Interviewer: One residue stands out at this site: a phenylalanine carried on a loop, where a binder can reach its aromatic ring. The target is the penicillinase repressor from Flavobacterium, or one domain of it. Its sequence is: MKPIKTKVTPDQIMALEKLMEQLVDFKPTAISNKVVKSVLEDVADKIHVRYRKIIKSADLFNAKKTIGLELKYHEAASMHTFIQMSLPNIPKEEKAYNDLFKLSNDLHQKLI

The binder is a 75-residue minibinder, and it starts as: PSEEEVVEILRYLKEEGGLSEEGFQKAKRYLYSKNYDALKELLKRYIIWLADSGEDVHKSVEKLMEVARYIRENQ

Predicted starting complex, target first:
Amino acid sequence: MKPIKTKVTPDQIMALEKLMEQLVDFKPTAISNKVVKSVLEDVADKIHVRYRKIIKSADLFNAKKTIGLELKYHEAASMHTFIQMSLPNIPKEEKAYNDLFKLSNDLHQKLI
Amino acid sequence: PSEEEVVEILRYLKEEGGLSEEGFQKAKRYLYSKNYDALKELLKRYIIWLADSGEDVHKSVEKLMEVARYIRENQ
Repeated sequence: MKPIKTKVTPDQIMALEKLMEQLVDFKPTAISNKVVKSVLEDVADKIHVRYRKIIKSADLFNAKKTIGLELKYHEAASMHTFIQMSLPNIPKEEKAYNDLFKLSNDLHQKLI
Repeated sequence: PSEEEVVEILRYLKEEGGLSEEGFQKAKRYLYSKNYDALKELLKRYIIWLADSGEDVHKSVEKLMEVARYIRENQ
């Protein structure tokens, strides 16, 4: 499978970092969702690296900056799944909802 | 956010996030005088310092993202 390449904004990385922290409380019973959790525990390290870079460069004040994110197909699929599972629990008026929704759509388009 | 909400964020950063009293007063002064370039530079220095602390700073960064949005909307 070819790697999935996407560009994310600082706001999207912030939303992803916060989302990845929720993996601790994600307690799946279905095997497919256990795979999602296992895959994303490794992906969380990639997200954290991007998060630290944005903070150390002060890029949070540059809303138009994009950061490259390269994921293996199964990593991108797991990310898309977890975002979809998480969106219903986020109020639609919150900024993080829109940031994750846009990323989810981009991942979906690249996965199909 | 509103200007008053930005002041409350700056106060939070002083009380919980390690922004000095001097930094807070300067930031308030820049905010009220609409000197957004100086406010941005002060907060950039602060966030870089905070990131080097090694602690979990997600709340302070979230709050700073709100201030960044305010600056963009009013500049």

What should a reader keep in mind about the evidence?

Designer: Structures and outcomes alike are computed by a prediction model, not measured, and real binding may differ. The phenylalanine is F61 of the target. Around it lie the loop residues A58, L60 and A63, and beside them a helical surface with acids (D11, E17, E21), bases (R52, K56, K95) and greasy patches (M14, Y51, I55). The starting binder has no reliable predicted placement on any of this.

Interviewer: The first variant joins three substitutions, I47->S + D56->M + H58->K. How does it affect the binder compared with the start?

Designer: It probably outperforms the start, and it becomes the incumbent. With no trustworthy earlier pose, only the new contacts can be described. On the binder's third helix, S47 hydrogen-bonds to the backbone of target I55. In the loop that follows, M56 lies against target Y51, R52 and I55. On the fourth helix, K58 forms salt bridges with target E17 and E21, a natural match of charges. The three arrive together, so none can take the credit alone.

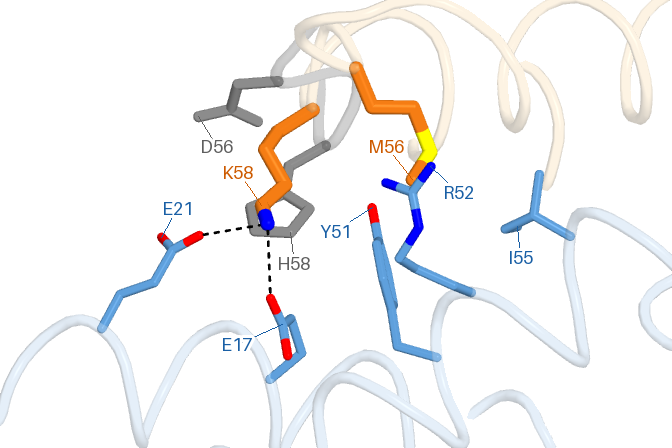
Close-up of H58->K and D56->M beside target E17, E21, Y51, R52 and I55, with old side chains gray, new ones orange and target residues blue. These views use one predicted model apiece and draw its polar contacts as dashes; the text goes by what most predictions agree on, which may be fewer bonds.

Interviewer: Next is K40->W, on the third helix. Is predicted binding to the target enhanced?

Designer: No, it is strongly diminished, and the incumbent stays. In the incumbent, K40 rests against target F61. With tryptophan there, the model no longer settles on a dependable pose. Two aromatic rings might be expected to pair well, so the likelier problem is that tryptophan is too bulky for this spot.

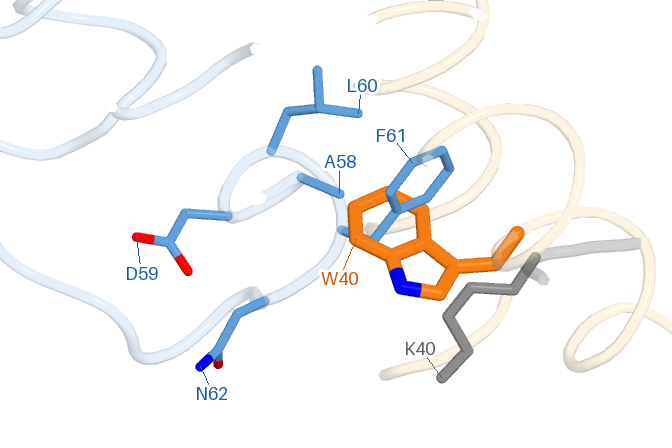
K40->W laid onto the earlier design's pose, with target A58, D59, L60, F61 and N62.

Interviewer: M56->I changes one of the newly introduced loop residues. Does it reduce the binder's predicted affinity?

Designer: No, the prediction leaves it about as it is, and M56 is kept. Methionine touches target Y51, R52 and I55; isoleucine keeps R52 and I55 but loses Y51. Both side chains are hydrophobic, which probably explains why the swap costs so little.

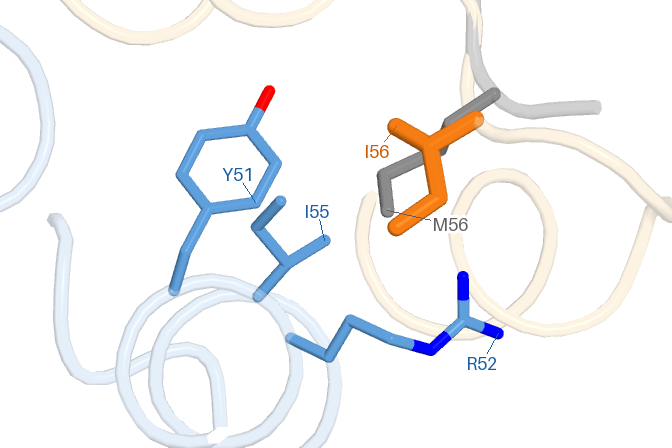
Close-up of M56->I with target Y51, R52 and I55.

Interviewer: Assume L43->Q is introduced on the third helix. Is binding predicted to drop?

Designer: Yes, predicted to drop, and by a large margin, so L43 remains. This leucine sits against target F61, and the glutamine variant has no convincing placement. Glutamine is polar, and is presumably a poor partner for an aromatic ring that leucine covers well.

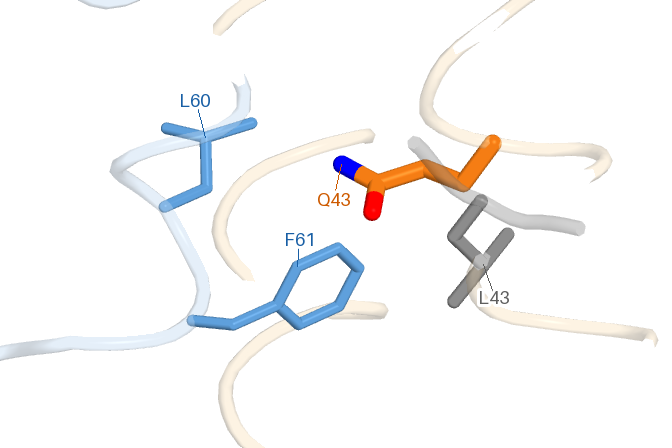
Close-up of L43->Q with target L60 and F61.

Interviewer: Now three substitutions on the fourth helix, V61->M + L64->I + A68->V. What is their predicted effect?

Designer: Negative, and strongly so; none is carried forward. In the incumbent, the binder's V61 touches target Y51 and I55, L64 touches L60, and A68 touches L60 and F61. All of that becomes uncertain in the variant. Every replacement is still hydrophobic, so shape may matter here as well as greasiness, but the trio doesn't show which change does the harm.

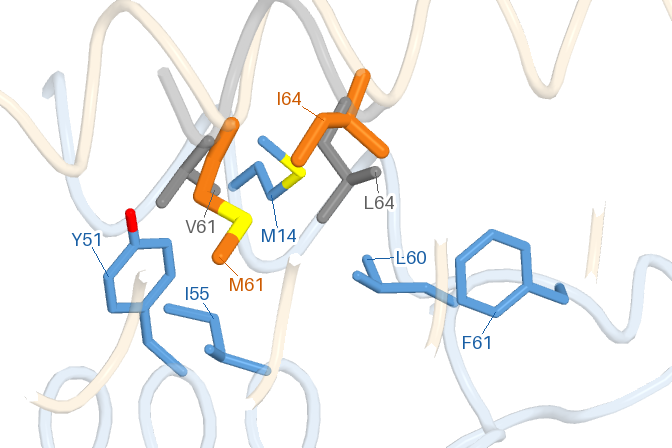
Close-up of V61->M and L64->I with target M14, Y51, I55, L60 and F61.

Interviewer: V61->K tests one of those positions alone. Does the binder bind better with it, by prediction?

Designer: No, far worse, and valine stays. V61 faces target Y51 and I55, and with lysine the predicted complex loses its definition. The likely reason is that a charged side chain is poorly suited to a hydrophobic contact.

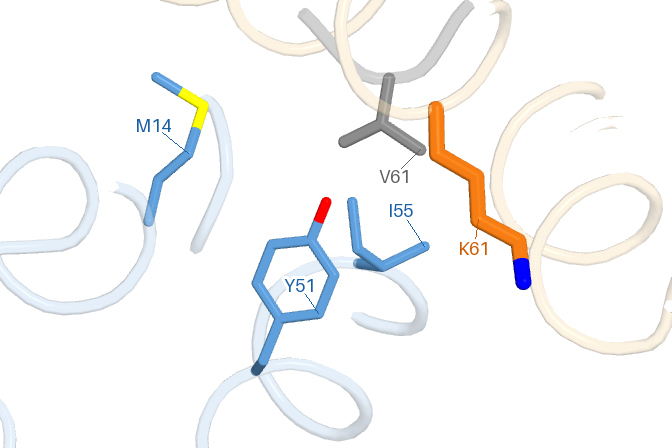
Close-up of V61->K with target M14, Y51 and I55.

Interviewer: Back to the third helix with K40->H. How does it compare with the incumbent?

Designer: It probably underperforms, by a wide margin, so K40 is retained. The lysine's contact with target F61 is replaced by no reliable pose at all. Histidine is shorter than lysine and usually carries less charge, and either difference could matter.

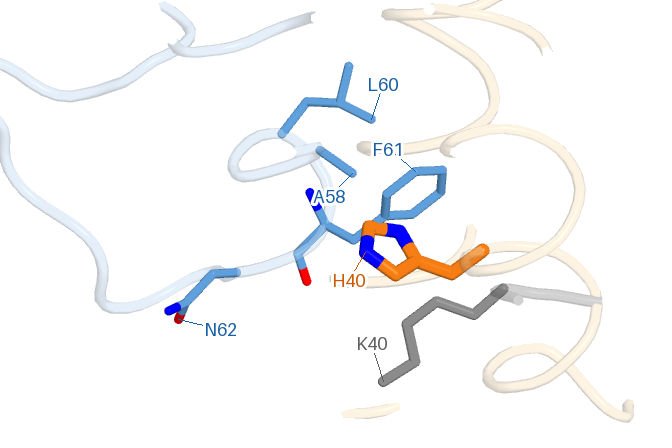
K40->H laid onto the earlier design's pose, with target A58, L60, F61 and N62.

Interviewer: R69->W removes a positive charge from the fourth helix. Is predicted binding enhanced?

Designer: Yes, enhanced, and by a large margin; W69 joins the incumbent. The arginine makes a salt bridge with target D11 and lies against K95. Tryptophan keeps the K95 contact and hydrogen-bonds to D11 instead. Elsewhere, the binder's S47 now also touches target A58. A plausible reason is that tryptophan offers a broad surface while still giving the acid a polar partner.

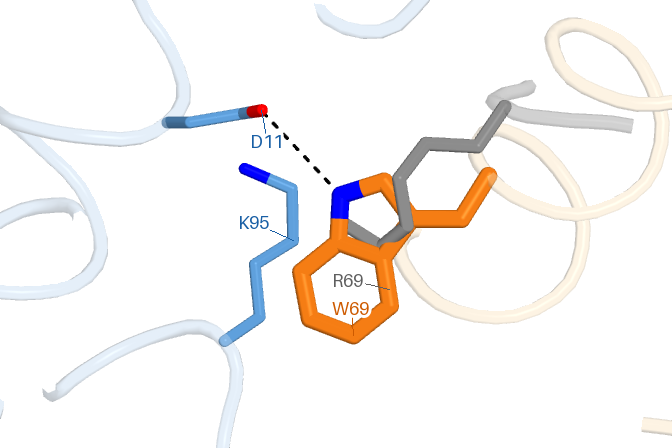
Close-up of R69->W with target D11 and K95.

Interviewer: K40->L puts a greasy residue next to F61. Does it reduce predicted affinity?

Designer: Yes, it reduces it, though less severely than tryptophan or histidine did, and K40 stays. Leucine still touches target F61, and the binder's V61 even picks up M14. The contacts therefore don't explain the loss.

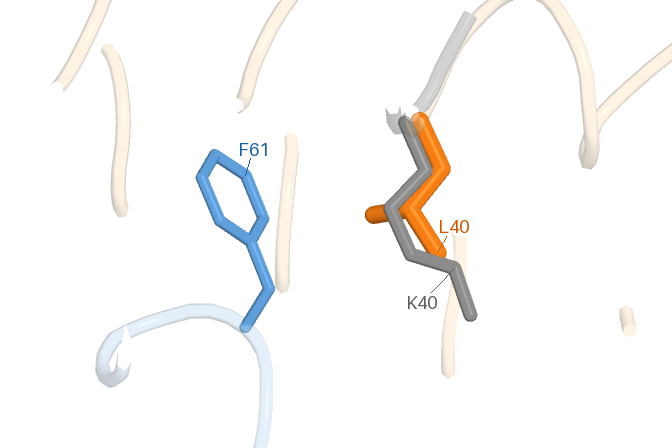
Close-up of K40->L with target F61.

Interviewer: Assume D52->Y is introduced, near the end of the third helix. Is binding predicted to drop?

Designer: Yes, predicted to drop, a plain loss rather than a collapse, so D52 stays. The aspartate forms a salt bridge with target K56. Tyrosine still lies against K56 but has no negative charge to offer it, which probably outweighs the new contact between the binder's K58 and target E17.

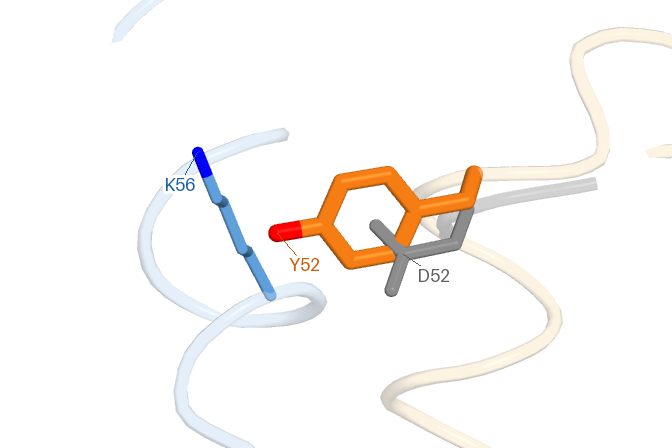
Close-up of D52->Y with target K56.

Interviewer: R72->F sits one helical turn beyond W69. Its predicted effect?

Designer: Negative, and heavily so; R72 is kept. The arginine makes a salt bridge with target D11 and touches A63. With phenylalanine, the model can't place the binder dependably. Phenylalanine can't pair with D11's charge, and that is the likely cost.

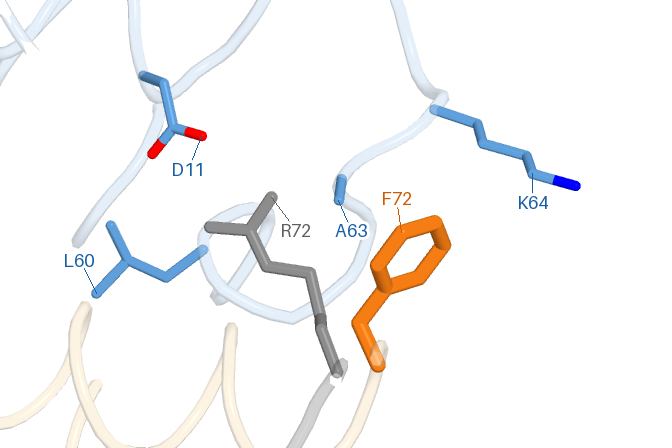
Close-up of R72->F with target D11, L60, A63 and K64.

Interviewer: Another trio, L43->I + K44->F + A68->M. Does the binder bind better with these, by prediction?

Designer: No, much worse, and the incumbent is unchanged. All three binder residues touch target F61, with K44 also reaching A58 and A68 reaching L60. The variant leaves no firm picture of those contacts. Altering three neighbours of one ring at once may disturb the fit around it, but the blame can't be divided among them.

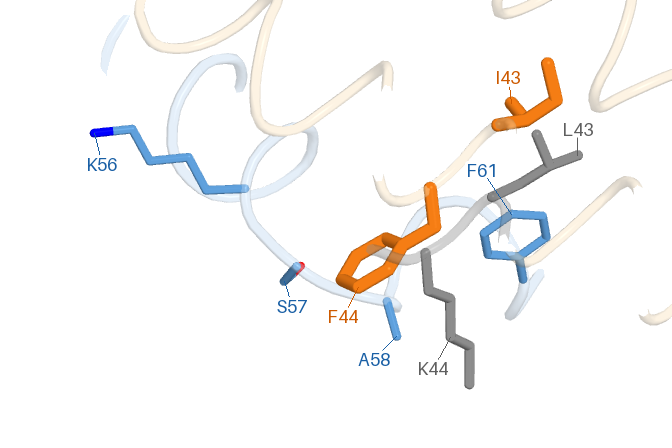
Close-up of K44->F and L43->I with target K56, S57, A58 and F61.

Interviewer: V61->W keeps position 61 hydrophobic but makes it much larger. How does it compare with the incumbent?

Designer: It probably underperforms, again by a large margin, and V61 stays. The valine's contacts with target Y51 and I55 give way to an unresolved pose. Since tryptophan is not charged as lysine is, bulk is the more likely fault here.

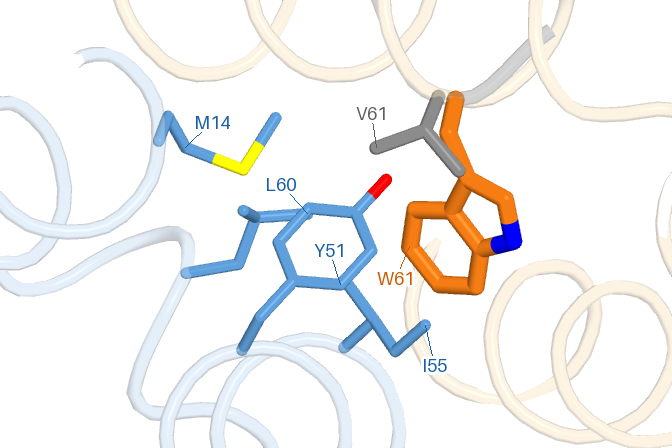
Close-up of V61->W with target M14, Y51, I55 and L60.

Interviewer: S60->T is a small change on the fourth helix. Is predicted binding enhanced?

Designer: No, essentially unaltered, so the incumbent keeps S60. Neither serine nor threonine has a steady contact with the target. Elsewhere, the binder's V61 gains target M14 while L64 loses F61. A mild substitution away from the interface would be expected to matter little.

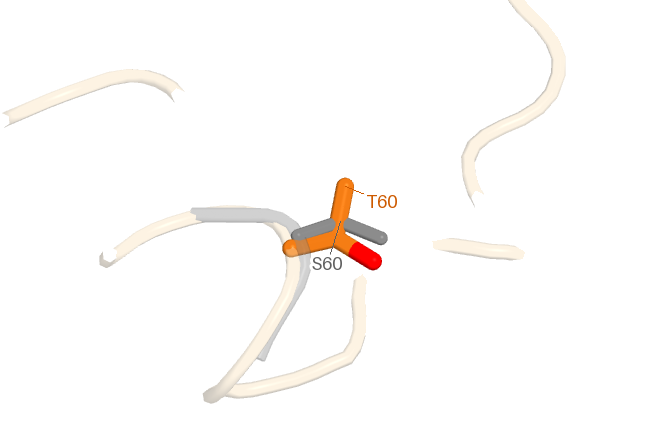
Close-up of S60->T, with no target residue close enough to be drawn.

Interviewer: S47->I restores the starting residue at position 47, within the current incumbent. Does it reduce predicted affinity?

Designer: Yes, it reduces it greatly, so serine stays. S47 hydrogen-bonds to the backbone of target I55 and touches A58. Isoleucine touches I55, A58 and L60, and V61 gains M14. Yet the binder's A51 loses I55, and L64 loses both L60 and F61. The larger, nonpolar side chain probably gives up the hydrogen bond and disturbs its neighbours' fit.

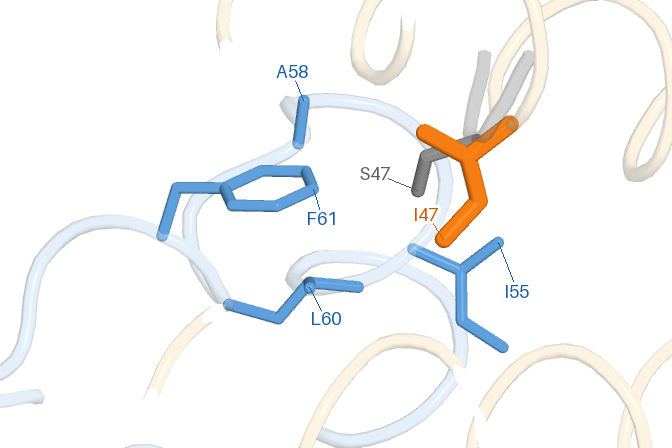
Close-up of S47->I with target I55, A58, L60 and F61.

Interviewer: Assume W69->D is introduced. Is binding predicted to drop?

Designer: Yes, predicted to drop sharply, and W69 remains. The tryptophan's hydrogen bond to target D11 and its contact with K95 are replaced by no settled pose. Placing one acid near another, D11, probably causes repulsion.

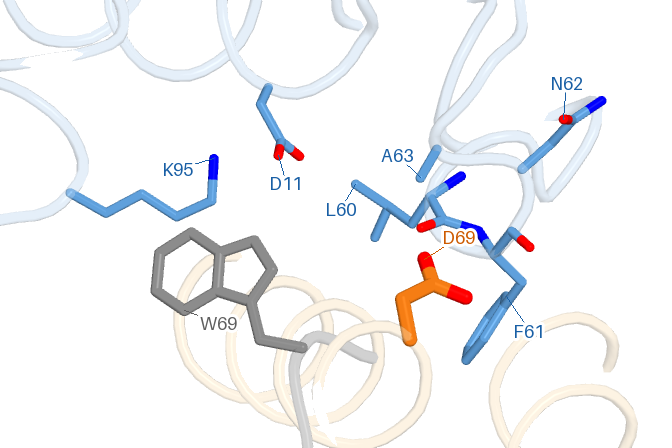
W69->D laid onto the earlier design's pose, with target D11, L60, F61, N62, A63 and K95.

Interviewer: M65->W puts a second tryptophan on the fourth helix. Its predicted effect?

Designer: Positive, a plain gain, and W65 enters the incumbent. Methionine touches target D11, M14 and L60. Tryptophan keeps all three contacts and adds a hydrogen bond to D11, which is the likely source of the improvement.

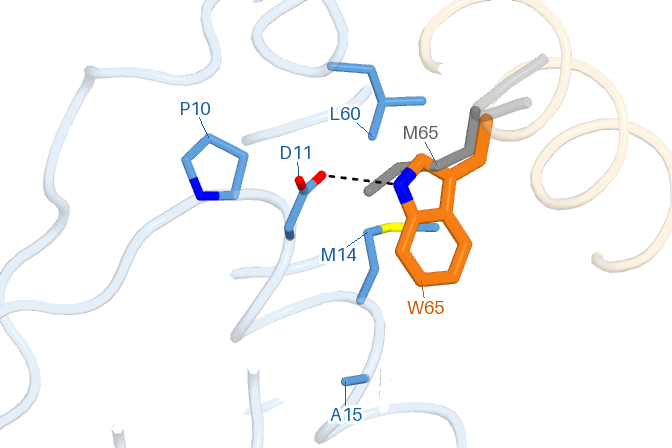
Close-up of M65->W with target P10, D11, M14, A15 and L60.

Interviewer: K58->T removes a charge that arrived with the first variant. Does the binder bind better, by prediction?

Designer: No, about the same, so K58 stays. Lysine has salt bridges with target E17 and E21; threonine has only a hydrogen bond to E21, while V61 gains M14. Some polar pairing with E21 may be enough here.

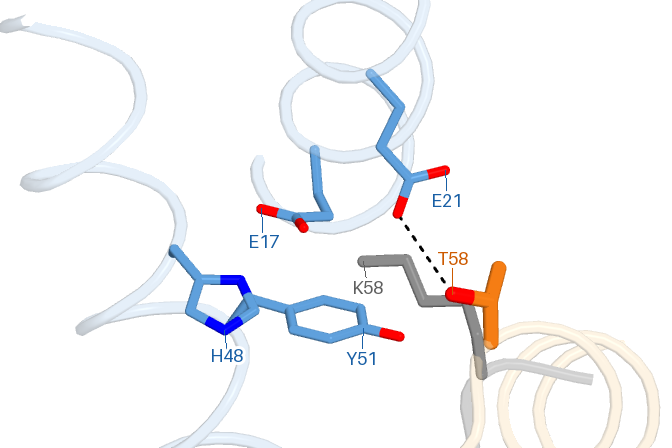
Close-up of K58->T with target E17, E21, H48 and Y51.

Interviewer: Which design stands as the overall best?

Designer: The one carrying I47->S, D56->M, H58->K, R69->W and M65->W, predicted to be far better than the start. Its sequence is: PSEEEVVEILRYLKEEGGLSEEGFQKAKRYLYSKNYDALKELLKRYSIWLADSGEMVKKSVEKLWEVAWYIRENQ

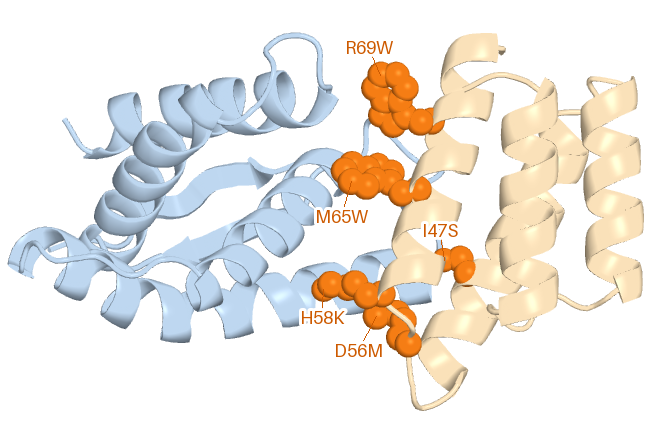
The whole final complex, target pale blue and binder pale orange, with side chains that differ from the start as orange spheres.

Interviewer: What does this target want from a binder?

Designer: The predictions favor a fitted hydrophobic centre with matched charges around it. Near target F61, leucine suits position 43 and glutamine does not. Lysine is the best residue tried at 40, even though leucine also reaches the ring. L64 and A68 contact the same area, but their replacements were tried only in groups, so their individual needs stay open, as does K44's.

Position 61 wants a compact hydrophobic residue against Y51 and I55; avoid lysine's charge and tryptophan's bulk. Position 47 favors a small polar serine over isoleucine. Position 56 accepts either methionine or isoleucine.

For the charged rim, keep an acid at 52 for K56 and an arginine at 72 for D11. Tryptophan is favored at both 65 and 69, near D11 and K95, while an acid at 69 is to be avoided. Position 58 is more forgiving: lysine and threonine both give E21 a polar partner.